# Interface edits in a minibinder against Ycf3

The target is photosystem I assembly protein Ycf3.

Target sequence: MPRSGGINGNFIDKTFSIVANILLRIIPTTSGEKEAFTYYRDGMSAQSEGNYAEALQNYYEAMRLEIDPYDRSYILYNIGLIHTRNGEHTKALEYYFRALERNPFLPQAFNNMAVICHYRGEQAIRQGDSEIAEAWFNQAAEYWKQAIALTPGNYIEAQNWLKITRRFK

Starting binder sequence: RRRDDDDDDDDDDDDDDESIERAFEALFSALDEIVEILKKIKDNGDDSEDARKRLNNLQYKVANLLFSIFQ

A model of the two together, with the target as the first chain:
């Protein structure tokens, strides 16, 4: 499939690929570990081009080969990003949760879960379901507090939202 | 002198533009650790299973950081 991204997307793909290829050459990992990371690299390249079906195929192969929970967490997180992009929010939340089970030090995963919860809260407001909206906003608040705890000083918009809505407890 | 509780940026951080700077700092720190481990393997033959696992972990971490910075 032709690339649909702009010139900046093309340049970013080249920089990422160069670094990933250098690391594959110089790091003395096993052939199985190299194969797993190659699929991960190729999945990320396809994802950056918007080729999500190809990205998922590569990530599933990487998951089949990579057994380390920490390394698997990065693959699971990227699968979650694709589901978020496709509007498949229940699946996205499942993959982010699975990533956090293996590596609880991923503030980006907490943030993305919070954004999904916040979006659902706003949908509930538009539907007149204020009790449901409050539950979603409280869940968003809990996830944002986790992201902020891991990287204090990041997520400024989330911090402001927590202050304005008085959900920082 | 206001950040008694804050470990990772307690000296001088204002944080809106600083999140990208922190991502680059994390990237360079991970790359420095890779180089350190590779030097120990080369100089001392310290090619342990733990060193190889850490290098593999750092490989994924570097890729993740690059993806987040440039995406």
């Amino acid at each position: 499939m032709p690339r649909s991204g702009g010139i900046n997307g093309n340049f970013i793909d080249k920089t990422f690929s160069i670094v990933a290829n250098i690391l594959l050459r110089i790091i003395p990992t096993t052939s199985g570990e190299k194969e797993a990371f190659t699929y991960y690299r190729d999945g990320m390249s396809a994802q950056s081009e918007g080729n999500y079906a190809e990205a998922l195929q590569n990530y599933y192969e990487a998951m089949r080969l990579e057994i380390d929970p920490y390394d698997r967490s990065y693959i699971l997180y990227n699968i979650g990003l694709i589901h978020t992009r496709n509007g498949e929010h229940t699946k996205a939340l499942e993959y982010y949760f699975r990533a956090l089970e293996r590596n609880p030090f991923l503030p980006q995963a907490f943030n993305n879960m919070a954004v999904i919860c916040h979006y659902r809260g706003e949908q509930a407001i538009r539907q007149g379901d204020s009790e449901i909206a409050e539950a979603w906003f409280n869940q968003a608040a809990e996830y944002w507090k986790q992201a902020i705890a891991l990287t204090p000083g990041n997520y400024i918009e989330a911090q402001n939202w927590l202050k304005i809505t008085r959900r920082f407890k | 002198r206001r950040r008694d509780d804050d470990d990772d940026d307690d000296d001088d951080d204002d944080d809106d533009d600083e999140s990208i700077e922190r991502a680059f700092e994390a990237l360079f720190s991970a790359l420095d650790e890779i180089v350190e481990i590779l030097k120990k393997i080369k100089d001392n033959g310290d090619d342990s299973e733990d060193a190889r696992k850490r290098l593999n972990n750092l490989q994924y971490k570097v890729a993740n950081l690059l993806f987040s910075i440039f995406q």

All structures and outcomes below are computed predictions, and none has been checked by experiment.

## 1. Leu55→Ile and Gln59→Ile

Both edits lie in the binder's second helix, where Leu55 contacts target Ile27 and Pro28, and Gln59 rests against target Leu23, Ile27 and Phe37. The mutant ranks far worse than the starting design, which remains the current lead.

The isoleucines keep the same partners, but binder Asn56 loses its hydrogen bond to target Glu66, while binder Lys53 gains a salt bridge to target Asp68. Isoleucine branches next to the backbone, which may suit this helix poorly.

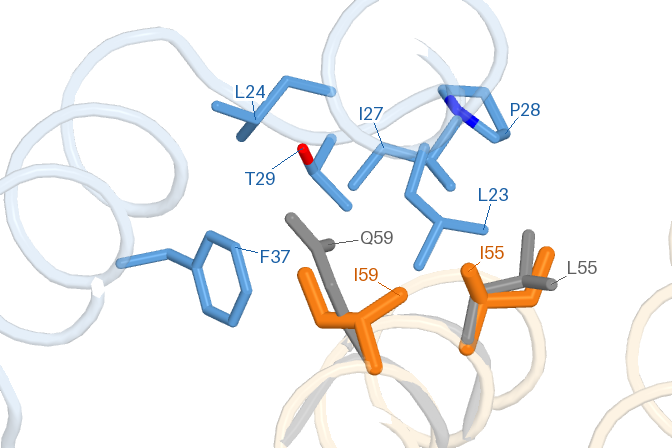
Gln59→Ile and Leu55→Ile near target Leu23, Ile27, Pro28 and Phe37, with old side chains gray, new ones orange and target residues blue. Throughout, dashed lines are the polar contacts of just the one model drawn; the text counts only contacts that most of the models share.

## 2. Gln59→Leu, Tyr60→Asn and Phe67→Ile

Next to Gln59, binder Tyr60 sits among target Phe37, Tyr40, Asp71, Tyr74 and Ile75 and hydrogen-bonds to Glu66. Binder Phe67 meets target Met44 and Gln47. Predicted binding is greatly reduced relative to the current lead.

The mutant cannot be placed reliably on the target. Loss of the extensively engaged tyrosine is a plausible cause, although the other edits may contribute.

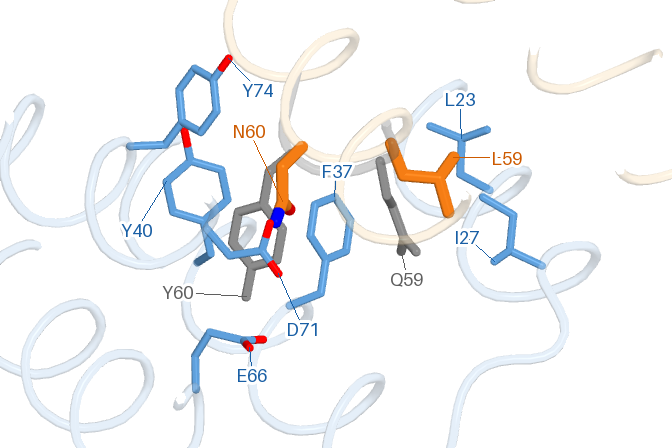
Tyr60→Asn and Gln59→Leu, overlaid on the earlier pose, near target Leu23, Phe37, Glu66 and Tyr74.

## 3. Asp6→Asn and Tyr60→Ala

Binder Asp6 lies in a loop with no lasting target contact, whereas Tyr60 spans aromatic and acidic target residues. This mutant is expected to be a much weaker binder than the current lead.

Again, no dependable bound arrangement emerges. Because position 6 is outside the interface, the likely cause is that alanine replaces neither the tyrosine ring nor its hydroxyl.

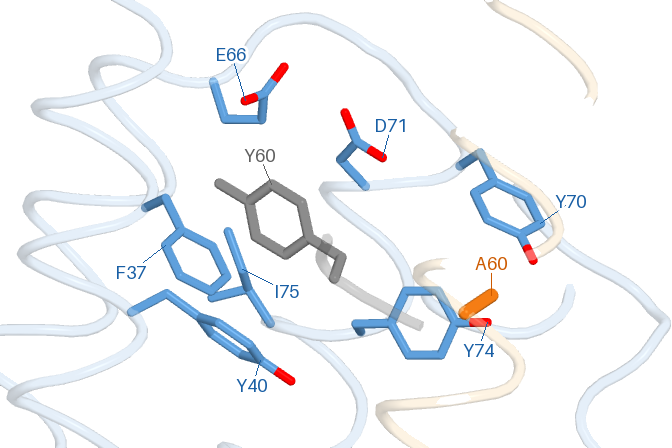
Tyr60→Ala, overlaid on the earlier pose, among target Phe37, Tyr40, Glu66 and Tyr74.

## 4. Gln59→Ile and Leu66→Ile

Binder Gln59 faces the target's nonpolar patch of Leu23, Ile27 and Phe37, and binder Leu66 touches target Val19. By the score, the mutant is inferior to the current lead.

Ile59 retains its partners and Ile66 adds target Phe16, but binder Arg52 and Asn56 lose contact with target Thr29. Ile59 is shared with mutant 1, which suggests a poor fit without isolating it.

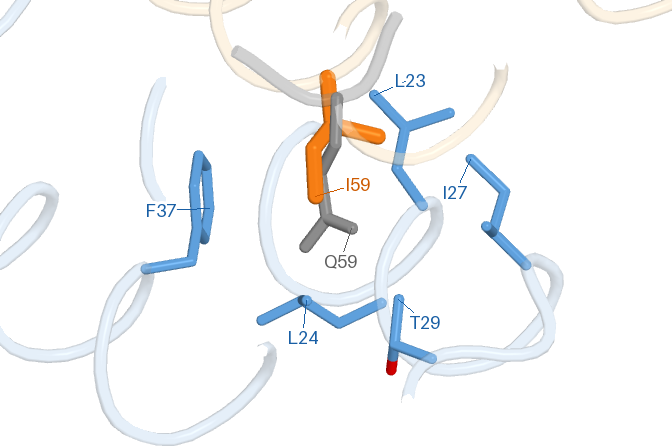
Gln59→Ile beside target Leu23, Ile27, Thr29 and Phe37.

## 5. Asp9→Gly and Ala63→Asn

Asp9 is a binder loop residue without a steady partner, while Ala63, in the second helix, nestles against target Phe16, Phe37 and Met44. The mutant is predicted to bind more weakly than the current lead.

Asn63 keeps Phe37 and Met44 but loses Phe16, which now touches binder Leu66. A larger, polar amide is probably ill suited to this hydrophobic site.

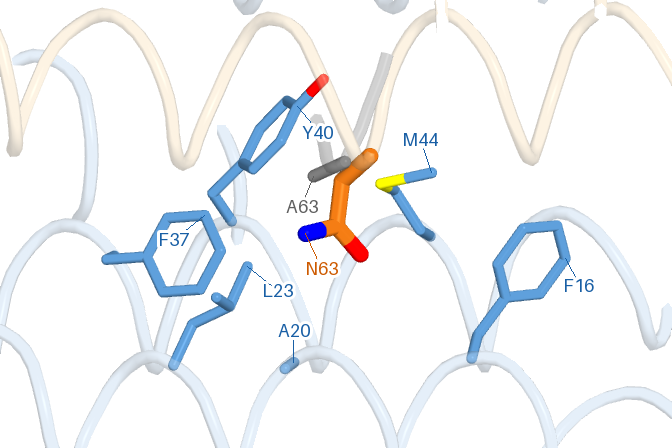
Ala63→Asn among target Phe16, Phe37 and Met44.

## 6. Glu18→Lys and Gln59→Glu

Glu18, in the binder's first helix, has no persistent target contact, and Gln59 lies on the nonpolar patch. The mutant ranks better and becomes the current lead, carrying both edits forward.

Glu59, similar in shape to glutamine, keeps the same contacts, and Lys18 only grazes target Gly153, Asn154 and Ile156. These contacts do not clearly explain the gain.

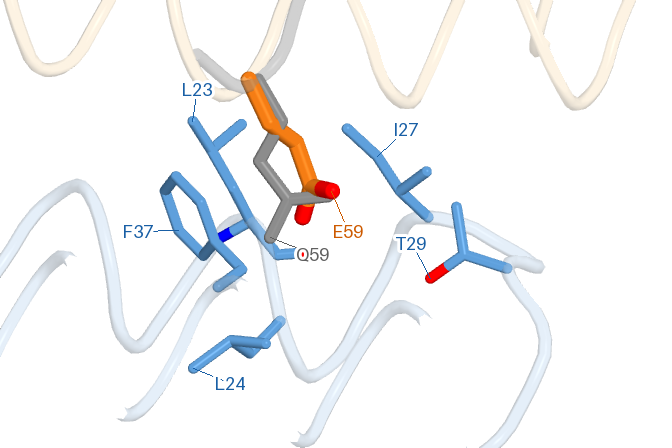
Gln59→Glu beside target Leu23, Ile27 and Phe37.

## 7. Asp47→Ala, Arg52→Lys and Tyr60→Asn

Binder loop residue Asp47 has no regular partner. Arg52 contacts target Thr29 and Thr30 and forms a salt bridge with Glu33, while Tyr60 hydrogen-bonds to target Glu66 and the Phe37 backbone. The mutant ranks far worse than the current lead.

Its position on the target is uncertain. The same happens in mutants 2 and 3 with different accompanying edits, which points to Tyr60 as an anchor.

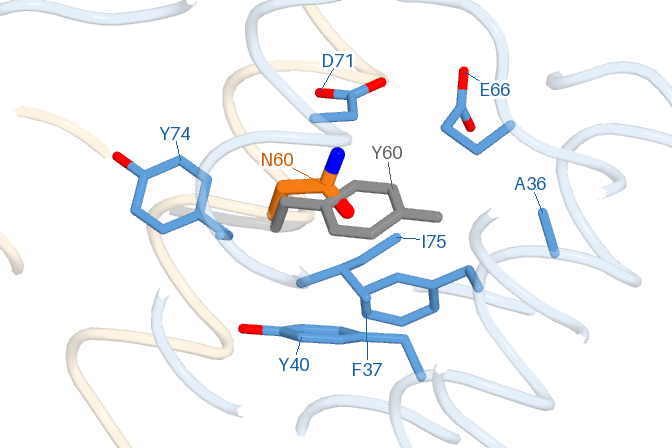
Tyr60→Asn, overlaid on the earlier pose, among target Phe37, Tyr40, Glu66 and Tyr74.

## 8. Glu59→Phe and Phe70→His

Binder Glu59 contacts the nonpolar patch, and Phe70, at the end of the second helix, meets target Ile12 and Thr15. Against the current lead, predicted binding is sharply reduced.

Phe59 reaches the same patch, and His70 touches target Gly9 and Ile12. However, binder Ile34 and Val62 lose target Ile27 and Leu23, respectively. The rigid ring at 59 may disturb its neighbors, and the more polar histidine may be a poorer match for Ile12.

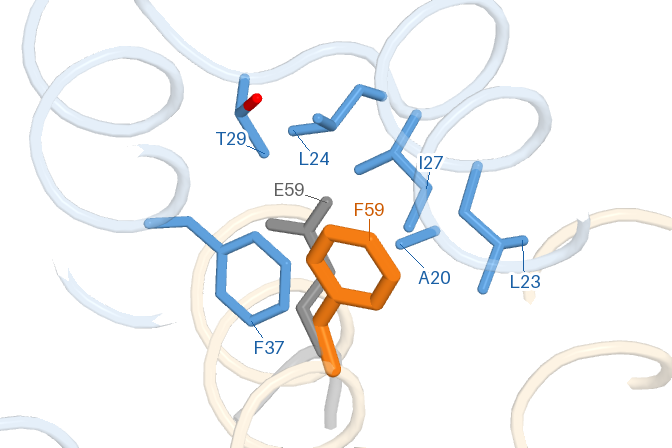
Glu59→Phe beside target Leu23, Ile27 and Phe37.

## 9. Asn56→Lys, Asn64→Phe and Ser68→Glu

In the binder's second helix, Asn56 touches target Thr29 and Glu33 and hydrogen-bonds to Glu66 and Asp71. Asn64 contacts only target Tyr74, and Ser68 has no steady partner. The mutant is predicted to bind more tightly, and all three edits enter the current lead.

Lys56 forms salt bridges with target Glu66 and Asp71. Phe64 lies against target Tyr74, Tyr77, Leu106 and Gln108, and Glu68 hydrogen-bonds to that same glutamine. Charge pairing, broader hydrophobic burial and the added hydrogen bond could each help, but their shares cannot be separated.

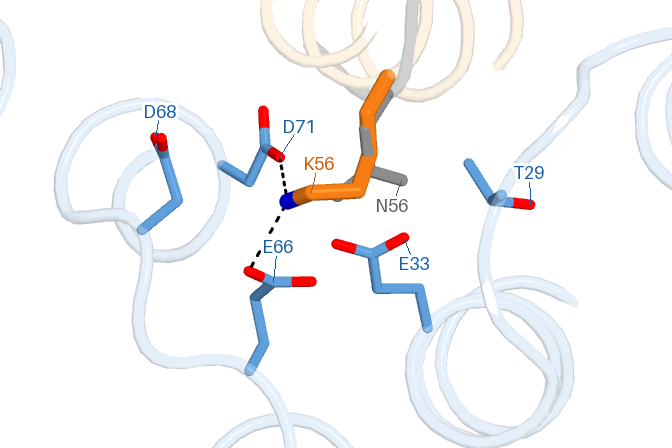
Asn56→Lys near target Glu33, Glu66 and Asp71.

## 10. Arg22→Tyr and Glu59→Met

Arg22, in the binder's first helix, hydrogen-bonds to target Asn154, while Glu59 holds a charge beside the nonpolar patch. Predicted binding is improved, and the mutant becomes the current lead with both edits.

Tyr22 rests on target Thr151 and Asn154 and hydrogen-bonds to the Pro152 backbone. Met59 keeps the patch contacts and adds target Leu24. A flexible hydrophobic chain plausibly suits this surface, although the gain could equally come from Tyr22.

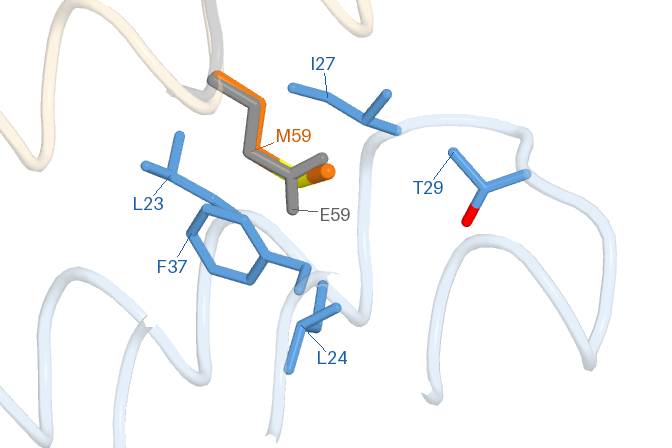
Glu59→Met among target Leu23, Leu24, Ile27 and Phe37.

## 11. Tyr22→Phe, Phe64→Gly and Phe67→Leu

Binder Tyr22 engages the target loop around Pro152, Phe64 covers the surface around target Tyr74 and Tyr77, and Phe67 meets target Met44 and Gln47. The mutant is expected to be a weaker binder than the current lead.

Phe22 stays on the loop but lacks the hydroxyl for the backbone hydrogen bond. Gly64 merely brushes target Tyr40 and Met44, and Leu67 retains only Met44. Each edit removes an interaction, and glycine may also destabilize the helix.

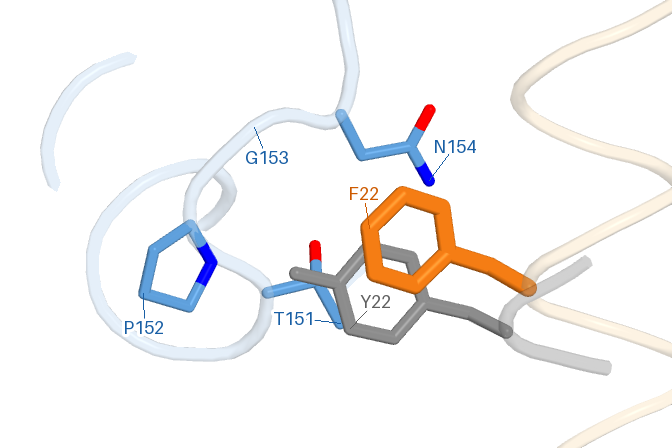
Tyr22→Phe beside target Thr151, Pro152, Gly153 and Asn154.

## 12. Asp16→Met, Met59→Phe and Phe64→Trp

Binder loop residue Asp16 lightly touches target Glu157, Met59 covers the nonpolar patch, and Phe64 contacts target Tyr74, Tyr77, Leu106 and Gln108. This combination ranks worse than the current lead.

Met16 finds no stable partner. Phe59 and Trp64 keep their predecessors' contacts, and Trp64 adds a hydrogen bond to target Asn78. Binder Leu55 trades target Pro28 for Ile27, and Lys56 loses target Thr29, so the larger rings may shift the helix unfavorably.

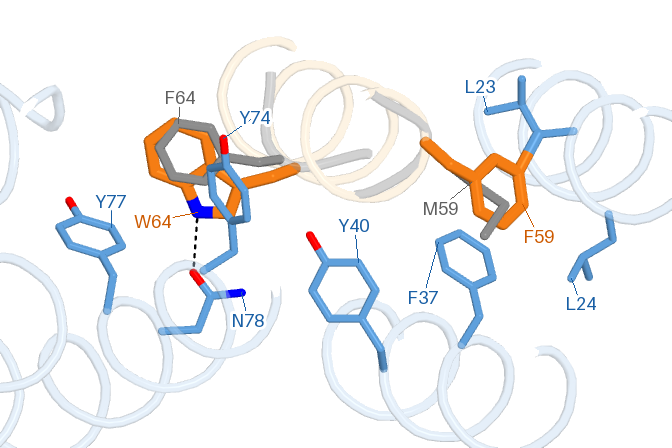
Phe64→Trp and Met59→Phe near target Leu23, Phe37, Tyr74, Tyr77 and Asn78.

## 13. Met59→Gln and Phe70→Leu

Binder Met59 touches target Leu23, Leu24, Ile27 and Phe37, and Phe70 touches target Ile12. Predicted binding is essentially unchanged, and the current lead stays.

Gln59 gives up Leu24, while Leu70 keeps Ile12 and adds target Thr15. Either both edits are tolerated or their effects cancel, so methionine does not appear essential.

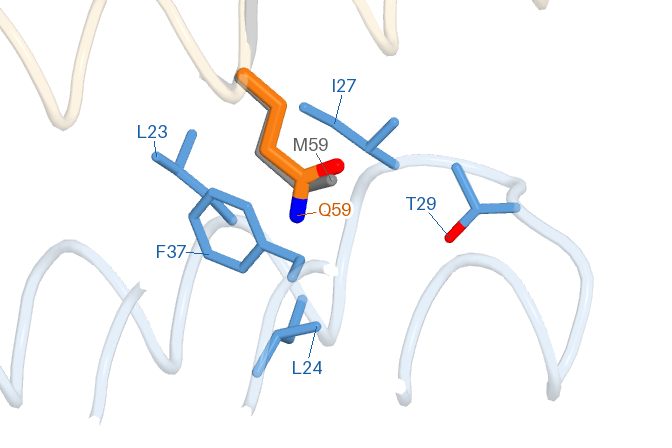
Met59→Gln beside target Leu23, Leu24, Ile27 and Phe37.

## 14. Leu55→Tyr and Phe64→Val

Binder Leu55 rests on target Pro28, and Phe64 reaches from target Tyr74 and Tyr77 to Leu106 and Gln108. The mutant is far inferior to the current lead by the score.

Tyr55 leaves Pro28 for target Leu23 and Ile27, hydrogen-bonding to the Leu23 backbone. Val64 reaches only the target tyrosines, and binder Asn57 loses its hydrogen bond to target Asp68. Valine's short reach and low helix propensity are possible causes, as is the bulk of Tyr55.

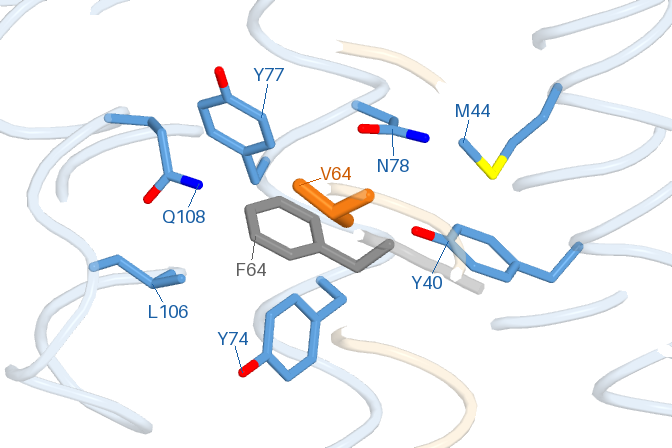
Phe64→Val near target Tyr74, Tyr77, Leu106 and Gln108.

## 15. Arg2→Lys, Leu38→Phe and Leu66→Ala

Binder Arg2 makes no lasting contact, Leu38 in the first helix touches target Ile26, and Leu66 touches target Val19. The mutant ranks about level with the current lead and is not carried forward.

Phe38 moves to target Ile27 and Pro28, and Ala66 contacts target Phe16 and Val19. Contacts elsewhere are both gained and lost, suggesting a rearrangement with little net effect.

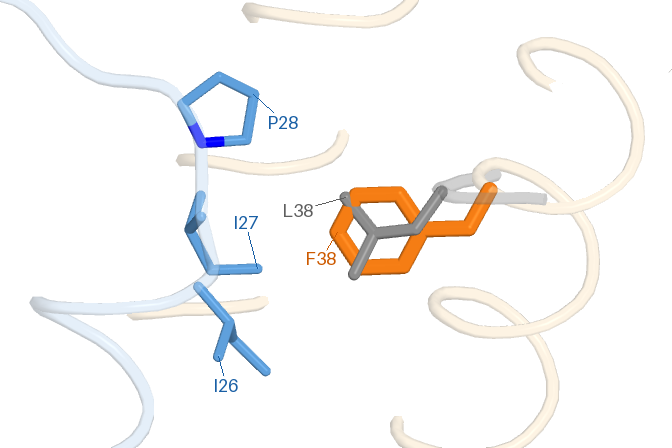
Leu38→Phe beside target Ile26, Ile27 and Pro28.

## 16. Met59→Phe and Val62→Ser

Binder Met59 covers the nonpolar patch, and Val62, one helical turn away, shares its contact with target Leu23. The mutant is predicted to bind more weakly than the current lead.

Phe59 adds target Ala20, but Ser62 has no steady partner and binder Lys56 loses target Thr29. The lost valine contact, the rigid ring or both may be responsible.

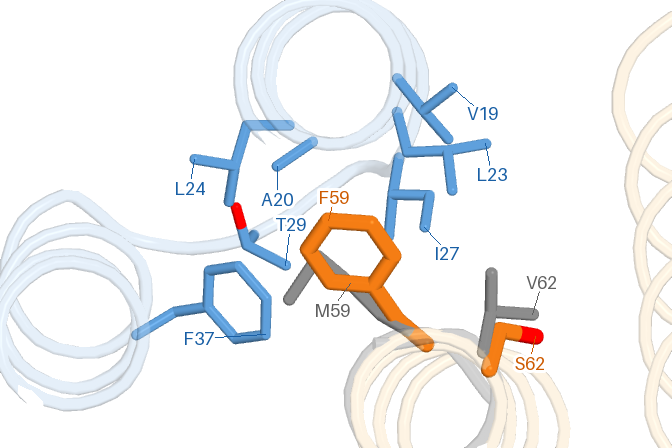
Met59→Phe and Val62→Ser near target Ala20, Leu23, Ile27 and Phe37.

## Final design and target preferences

The best design overall is mutant 10, which ranks far better than the start and has a confidently predicted interface. It carries Glu18→Lys, Arg22→Tyr, Asn56→Lys, Gln59→Met, Asn64→Phe and Ser68→Glu.

Final binder sequence: RRRDDDDDDDDDDDDDDKSIEYAFEALFSALDEIVEILKKIKDNGDDSEDARKRLKNLMYKVAFLLFEIFQ

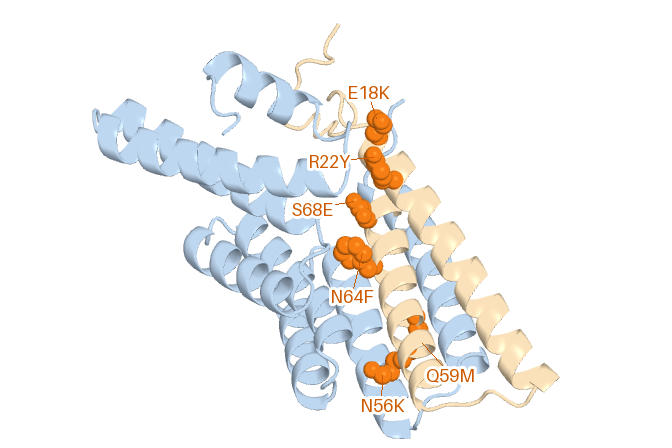
The whole final complex, with the target pale blue, the binder pale orange and side chains that differ from the start as orange spheres.

The predictions favor an interface carried by the binder's second helix, with the strongest evidence for Tyr60, whose ring sits among target aromatics while it hydrogen-bonds to Glu66. They also favor a positive charge at 56 facing target Glu66 and Asp71, and phenylalanine at 64 spanning target Tyr74 to Leu106. Position 59 appears to suit a flexible chain unbranched near the backbone, such as methionine, glutamine or glutamate, supported by small nonpolar residues at 62 and 63. At the edges, binder Tyr22 and Glu68 supply hydrogen bonds.

The predictions argue against replacing Tyr60, and against isoleucine or phenylalanine at 59, isoleucine or tyrosine at 55, polar residues at 62 or 63, and glycine, valine or tryptophan at 64. Because every mutant combines edits, these preferences at individual positions remain inferences.